Mutating a minibinder against the flagellar protein FliJ

The target is the bacterial flagellar protein FliJ: MLEKDNGFGKELDLKLEHLQMKKKAEKDLVLGIQMEKESKKLLEILEDKLDIAMNRVEELNYNQTKRQFNLILKKSSDKELLDKANLVFAQIDQLYREIIEKKDQEKKQQDVVRYIVYFQNRLKK

The starting binder is a 94-residue minibinder: MSAEEVERELDELEREVEDEDEGDDEVGRALKALIKKLFKENRELRKIIRKIKSPERRARMMRLARRKFRRALRRFRRVRRRQGLVRRLRRLLR

Here is the predicted structure of the unmutated complex.
């Protein structure tokens, strides 16, 4: 009888301890899910900011390349220089195709068309 | 792979990028500003991820952050290659 009563008290203590551990585990799980969701949102925001900044840097690089290429066309009758310029132009065209492959939205498509028209107009001059 | 091991890899990647030449032209300055911002934002993100108590969730989120950071670095290095082309073109006009 005393061992049954003592055993009952131990069983209650173990049950209470188990409940507390379960409650803590559930709270930790909910907090972990929340923090994971917040971290994913921040990652998306950072990725969007980076895409915008990188698109601007890529545009700057492309415009700078076009300006230098136009200067070569205006200044040179030197066949060797024109051959080198054509090689650089081919590399620029390859990089431009890489930009096209990455764009998957209608706005990006319109930007690509503007670059093509602008670049072609620069070559005619 | 633990979150701490992933963070050590990220630190190594940051050092590699810091040693790379960005140049002194307008594009080079823009790349310098961009990479400083990327490092700052990534470090702020890592602070938040460290607060996740579950080692498994923390490691998973740190690996996701590493994947995104590596993607950003690939774009960064692509633009730097294009900058190299601009430098070659500029030398032709010298």

All structures and binding changes described here are computed predictions, not measurements.

The first design mutates binder valine 79 to methionine, and predicted affinity increases. In the binder's third helix, Val79 rests against the target's Met54 and Glu58. Methionine keeps both and also reaches Val57, suggesting that a longer, flexible side chain covers this surface better. This design becomes the reference, the best so far and the base for further mutations.

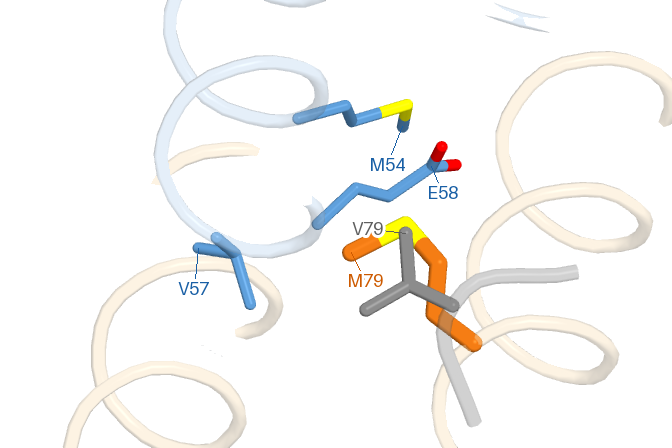
Valine 79 to methionine, with the old side chain gray, the new one orange, and target Met54, Val57 and Glu58 blue. The close-ups each come from a single predicted structure, whose polar contacts are dashed; the discussion ignores those that don't recur across predictions.

Changing aspartate 25 to glycine and arginine 60 to lysine leaves predicted affinity about level. Asp25, in a binder loop, only grazes target Gln64, so glycine has little to lose. Lysine preserves the salt bridge to target Glu36, though it sits near the target's positive Lys40. Neither mutation is kept.

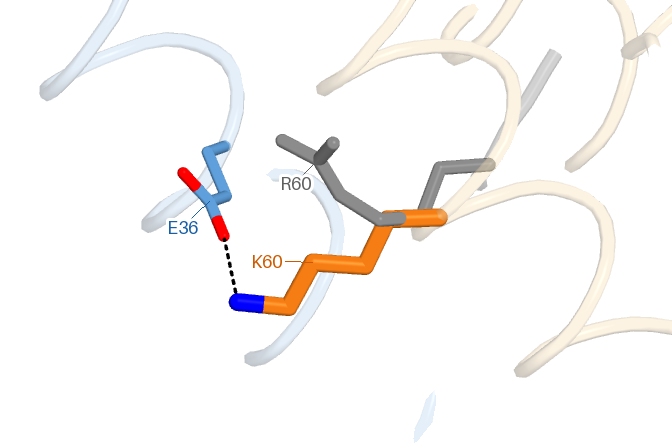
Arginine 60 to lysine, beside target Glu36.

With alanine 72 to tyrosine and arginine 82 to glutamate, predicted affinity increases sharply. Ala72 hardly reaches target Met54, whereas tyrosine lies against Glu47, Leu50, Asp51 and Met54 and hydrogen bonds to Asp51 and the Glu47 backbone. A ring with a polar tip seems well suited to this partly greasy, partly acidic patch. Further along the third helix, position 82 trades a salt bridge with target Glu58 and contact with Leu95 for a hydrogen bond to Asn61 and contact with Ile92, while binder Arg78 now pairs with Glu58. The credit cannot be divided, and both mutations enter the reference.

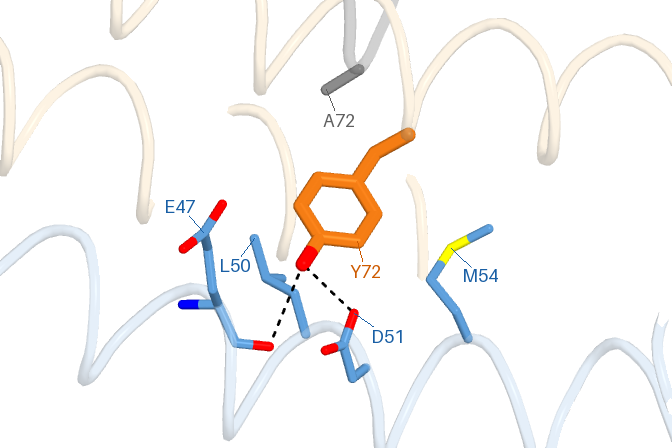
Alanine 72 to tyrosine, with target Glu47, Leu50, Asp51 and Met54.

Next come glutamate 41 to aspartate and leucine 45 to arginine, a pair the calculation strongly disfavors. In the reference's second helix, Glu41 touches target Leu46 and Leu50, and Leu45 meets target Leu42 and Leu43. The mutant cannot be placed reliably on the target, but a charge pushed among those leucines is a plausible cause.

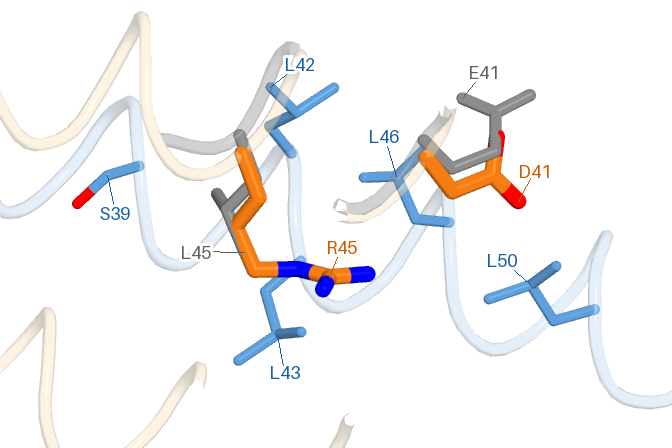
Leucine 45 to arginine and glutamate 41 to aspartate, overlaid on the reference pose near target Leu42, Leu43, Leu46 and Leu50.

On its own, glutamate 41 to aspartate makes little difference to predicted affinity. The shorter side chain loses target Leu50 but holds Leu46. This points to Arg45 as the main problem in the previous design. The reference keeps Glu41.

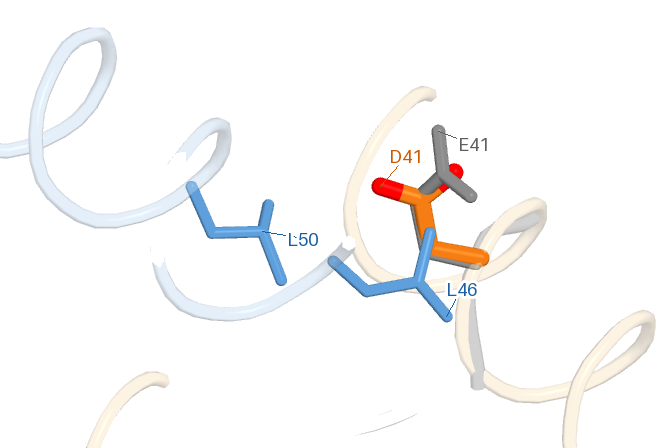
Glutamate 41 to aspartate, with target Leu46 and Leu50.

Mutating lysine 53 to histidine decreases predicted affinity. This binder loop residue goes from brushing target Asp28 to resting on Leu31, and binder Arg75 gains a salt bridge to target Asp51. These contacts do not explain the decrease. Lys53 stays.

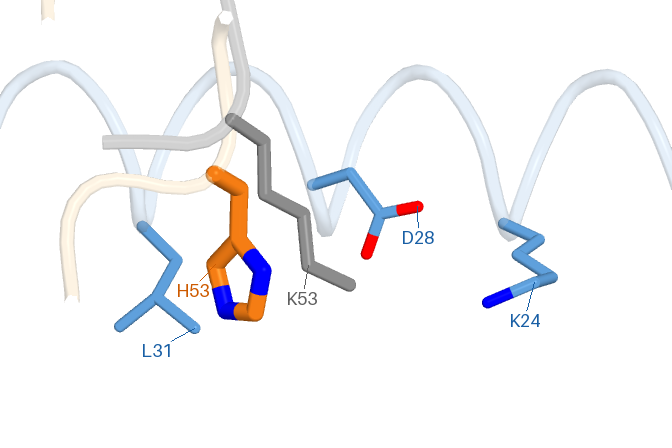
Lysine 53 to histidine, near target Lys24, Asp28 and Leu31.

Arginine 57 to leucine, combined with methionine 79 back to valine, is roughly neutral in the calculation. Leu57 gives up the salt bridge to target Glu36 but lies against it and Gly32, while Val79 loses target Val57. Since methionine was favored earlier, the mutations may offset each other, or Met79 may matter less by now. Neither is adopted.

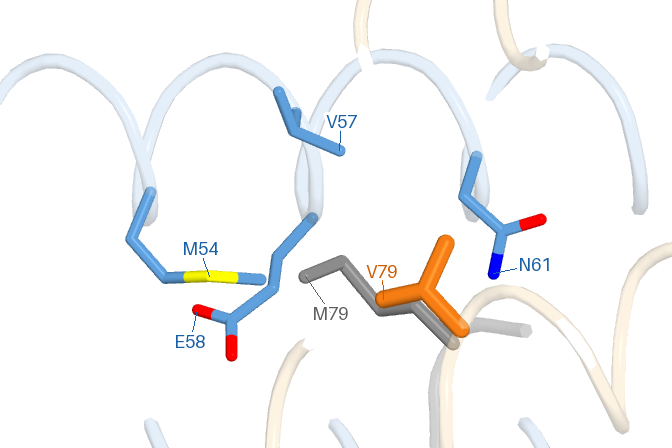
Methionine 79 to valine, with target Met54, Val57, Glu58 and Asn61.

Pairing isoleucine 52 to threonine with arginine 57 to methionine lowers predicted affinity. Binder Ile52 sits against target Met35 and Glu36, and Arg57 forms a salt bridge with that glutamate. Both replacements only skim the target, so this end of the interface probably loosens. The reference is unchanged.

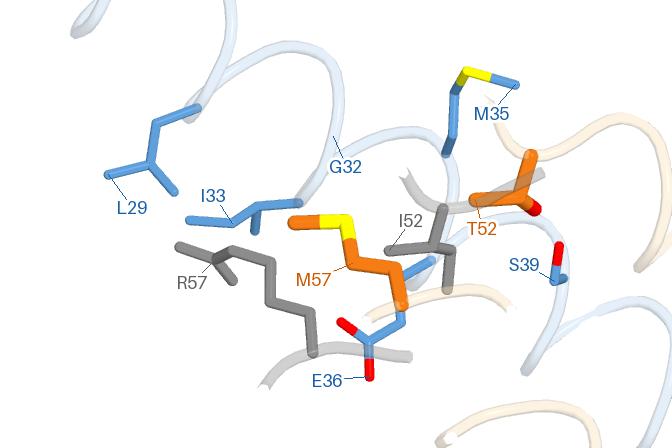
Arginine 57 to methionine and isoleucine 52 to threonine, near target Gly32, Met35, Glu36 and Ser39.

A design with valine 27 to glutamine and methionine 79 to lysine shows a steep decrease in predicted affinity. In the reference, Val27 contacts target Leu60, Asn61 and Gln64, and Met79 covers target Val57, Glu58 and Asn61. No dependable arrangement emerges for the mutant. Both mutations put polar groups by hydrophobic target residues, and either could be responsible.

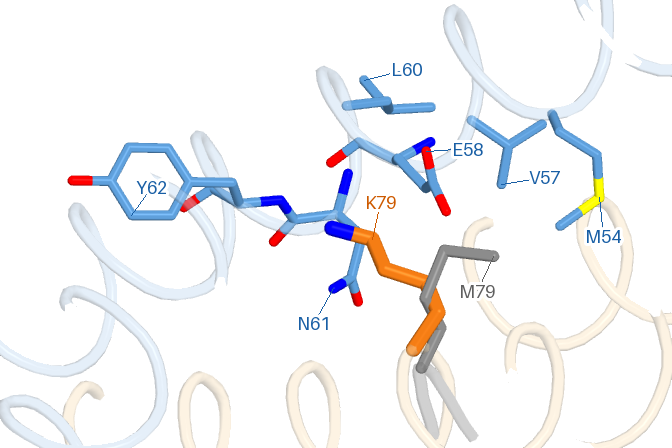
Methionine 79 to lysine, overlaid on the reference pose near target Val57, Glu58 and Asn61.

Arginine 75 to glutamine together with leucine 92 to glutamine is favored by the calculation. Gln75 stays against target Met54, losing a hydrogen bond to Asn55 and a salt bridge to Glu58, but it also removes a positive charge near target Lys103. Gln92 touches target Leu81 as leucine did, and binder Arg71 gains a salt bridge to target Glu47. Reduced repulsion may contribute, though neither mutation is tested alone. This is the new reference.

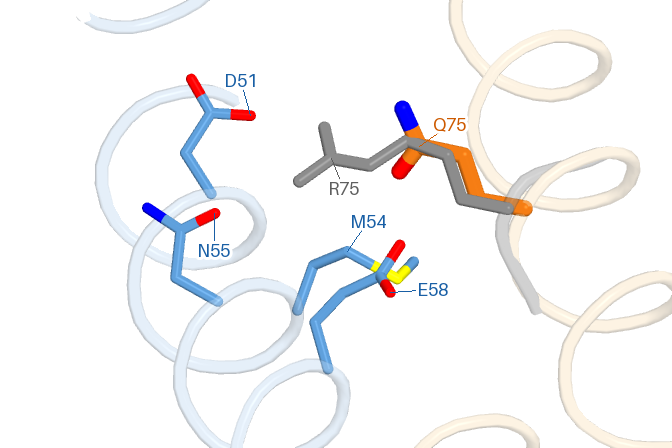
Arginine 75 to glutamine, with target Asp51, Met54, Asn55 and Glu58.

After isoleucine 48 to valine and tyrosine 72 to arginine, predicted affinity falls far below the reference. Ile48 normally meets target Ser39 and Leu42, and Tyr72 covers target Leu50, Asp51 and Met54. The mutant's placement is uncertain. Losing the ring is the more drastic change, but the shorter valine could also contribute.

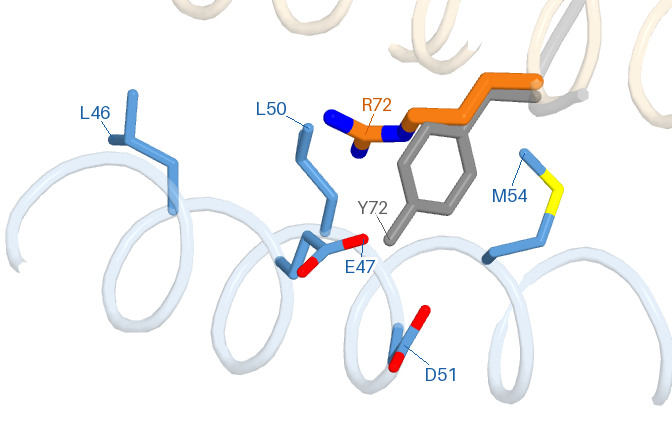
Tyrosine 72 to arginine, overlaid on the reference pose near target Glu47, Leu50, Asp51 and Met54.

Leucine 64 to alanine plus lysine 68 to glycine is heavily disfavored by the calculation. Both original residues press on target Leu43, and Lys68 also pairs with target Glu47. There is no trustworthy model of this complex, but such small residues would probably leave Leu43 uncovered, and glycine may weaken the third helix.

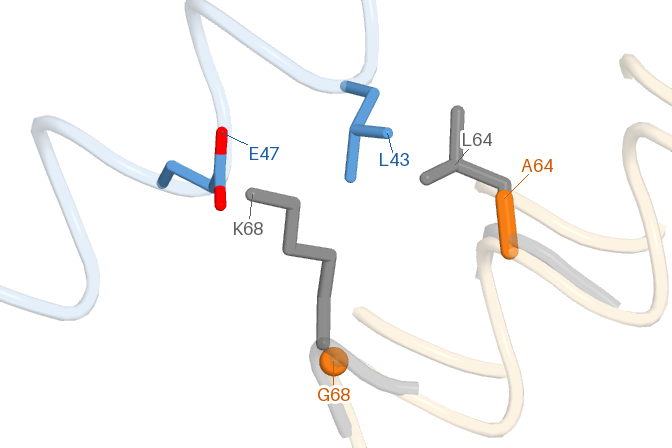
Lysine 68 to glycine and leucine 64 to alanine, overlaid on the reference pose beside target Leu43 and Glu47.

The single mutation methionine 61 to glutamine brings a large decrease in predicted affinity. Met61 nestles among target Glu36, Ser39 and Lys40, whereas glutamine finds no lasting contact and the binder shifts position. The side chains are similar in size, so hydrophobicity probably matters here: even charged target residues offer carbon chains to pack against.

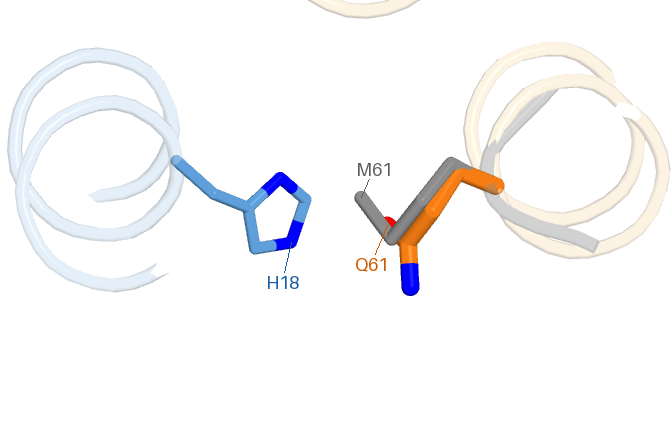
Methionine 61 to glutamine, with the reference binder overlaid on this design's pose and target His18 drawn.

Valine 27 to isoleucine and lysine 37 to aspartate leave predicted affinity essentially unchanged. Ile27 keeps valine's target partners, Leu60, Asn61 and Gln64. Position 37 loses contact with target Leu50 and Ala53 but no longer holds a like charge near Lys49, which may compensate. The reference stands.

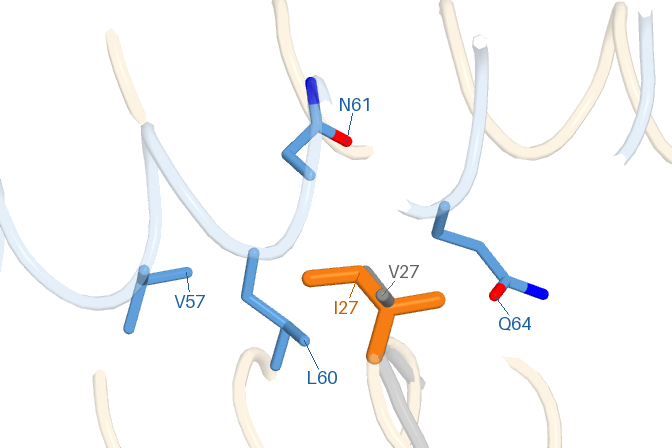
Valine 27 to isoleucine, with target Val57, Leu60, Asn61 and Gln64.

When isoleucine 49 to leucine accompanies glutamate 82 to lysine, predicted affinity drops sharply. Ile49 has only glancing contact with target Ser39, while Glu82 hydrogen bonds to target Asn61 and touches Ile92. The mutant has no reliable bound structure. Lys82 is the likelier cause, although earlier designs accommodate arginine there, so positive charge alone is an incomplete explanation.

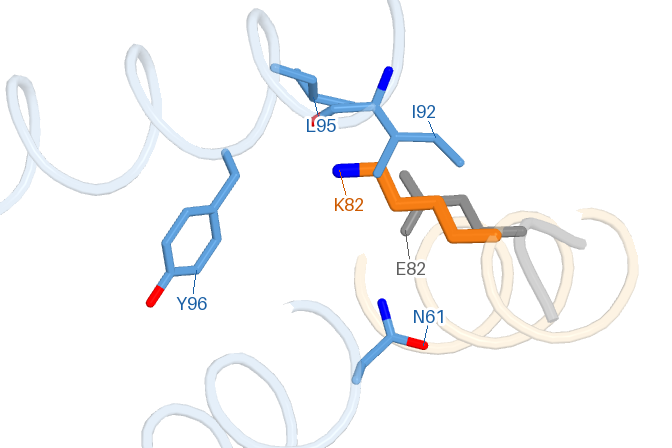
Glutamate 82 to lysine, overlaid on the reference pose near target Asn61, Ile92, Leu95 and Tyr96.

Glutamate 41 to aspartate returns alongside valine 86 to threonine, and the calculation strongly disfavors the design. Its position on the target is unresolved. Val86 lies against target Thr65 and Gln68, where a hydroxyl may fit poorly. Asp41 was neutral before, but in the current reference Glu41 also forms a salt bridge to target Lys49, so threonine cannot take all the blame with certainty.

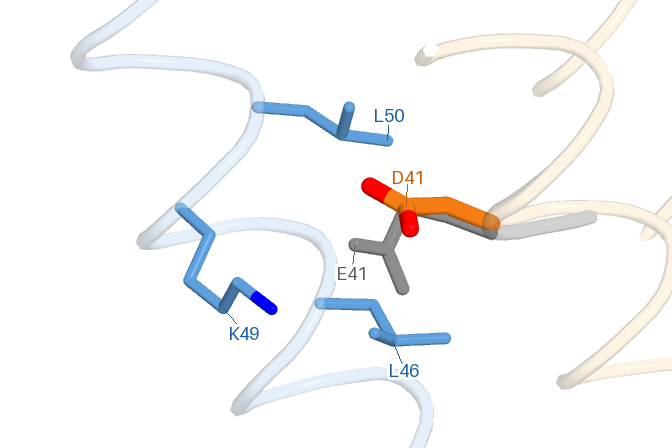
Glutamate 41 to aspartate, overlaid on the reference pose near target Leu46, Lys49 and Leu50.

Changing only glutamate 82 to alanine greatly decreases predicted affinity. Alanine still touches target Ile92 but loses the hydrogen bond to Asn61. Binder Gln83 also loses its bonds to target Asn61 and Thr65, and binder Arg78 its salt bridge to target Glu58. Glu82 appears to support a local polar network, and it stays.

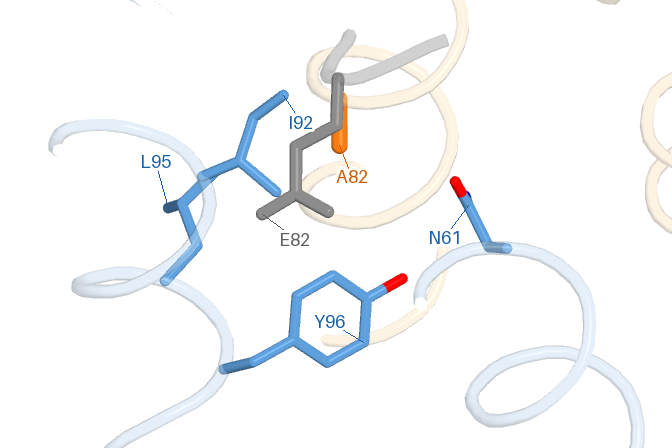
Glutamate 82 to alanine, with target Asn61, Ile92, Leu95 and Tyr96.

The best design overall carries Tyr72, Gln75, Met79, Glu82 and Gln92. Its interface is predicted with confidence, and its predicted affinity is far above that of the starting binder.

Its sequence is: MSAEEVERELDELEREVEDEDEGDDEVGRALKALIKKLFKENRELRKIIRKIKSPERRARMMRLARRKFRRYLRQFRRMRREQGLVRRLRRQLR

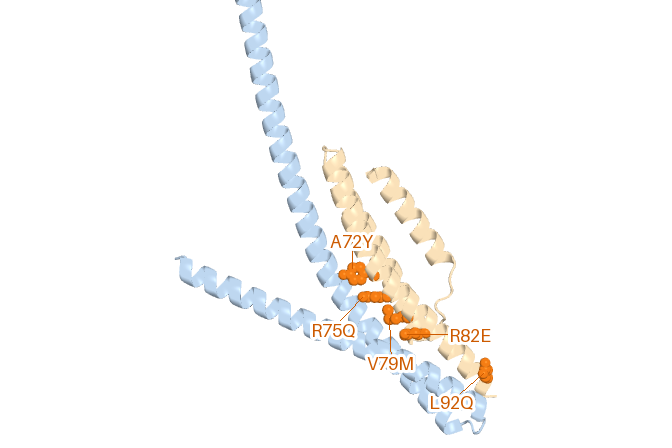
The final complex, with the target pale blue, the binder pale orange and the mutated side chains as orange spheres.

Against FliJ, the predictions favor a binder whose second and third helices lay hydrophobic side chains along the target's helical face. The clearest evidence supports methionine at binder positions 61 and 79, and a hydrogen-bonding glutamate at 82 beside target Asn61. Paired mutations also suggest tyrosine at 72, nonpolar residues at 27, 45, 52, 64 and 86, lysine at 68 facing target Glu47, and a neutral residue at 75.

The calculation disfavors designs that put charged or polar groups at those hydrophobic positions, remove the ring at 72, or cut back the side chains at 82 or at 64 and 68 together. It is more tolerant of the changes tried at binder positions 25, 37 and 60.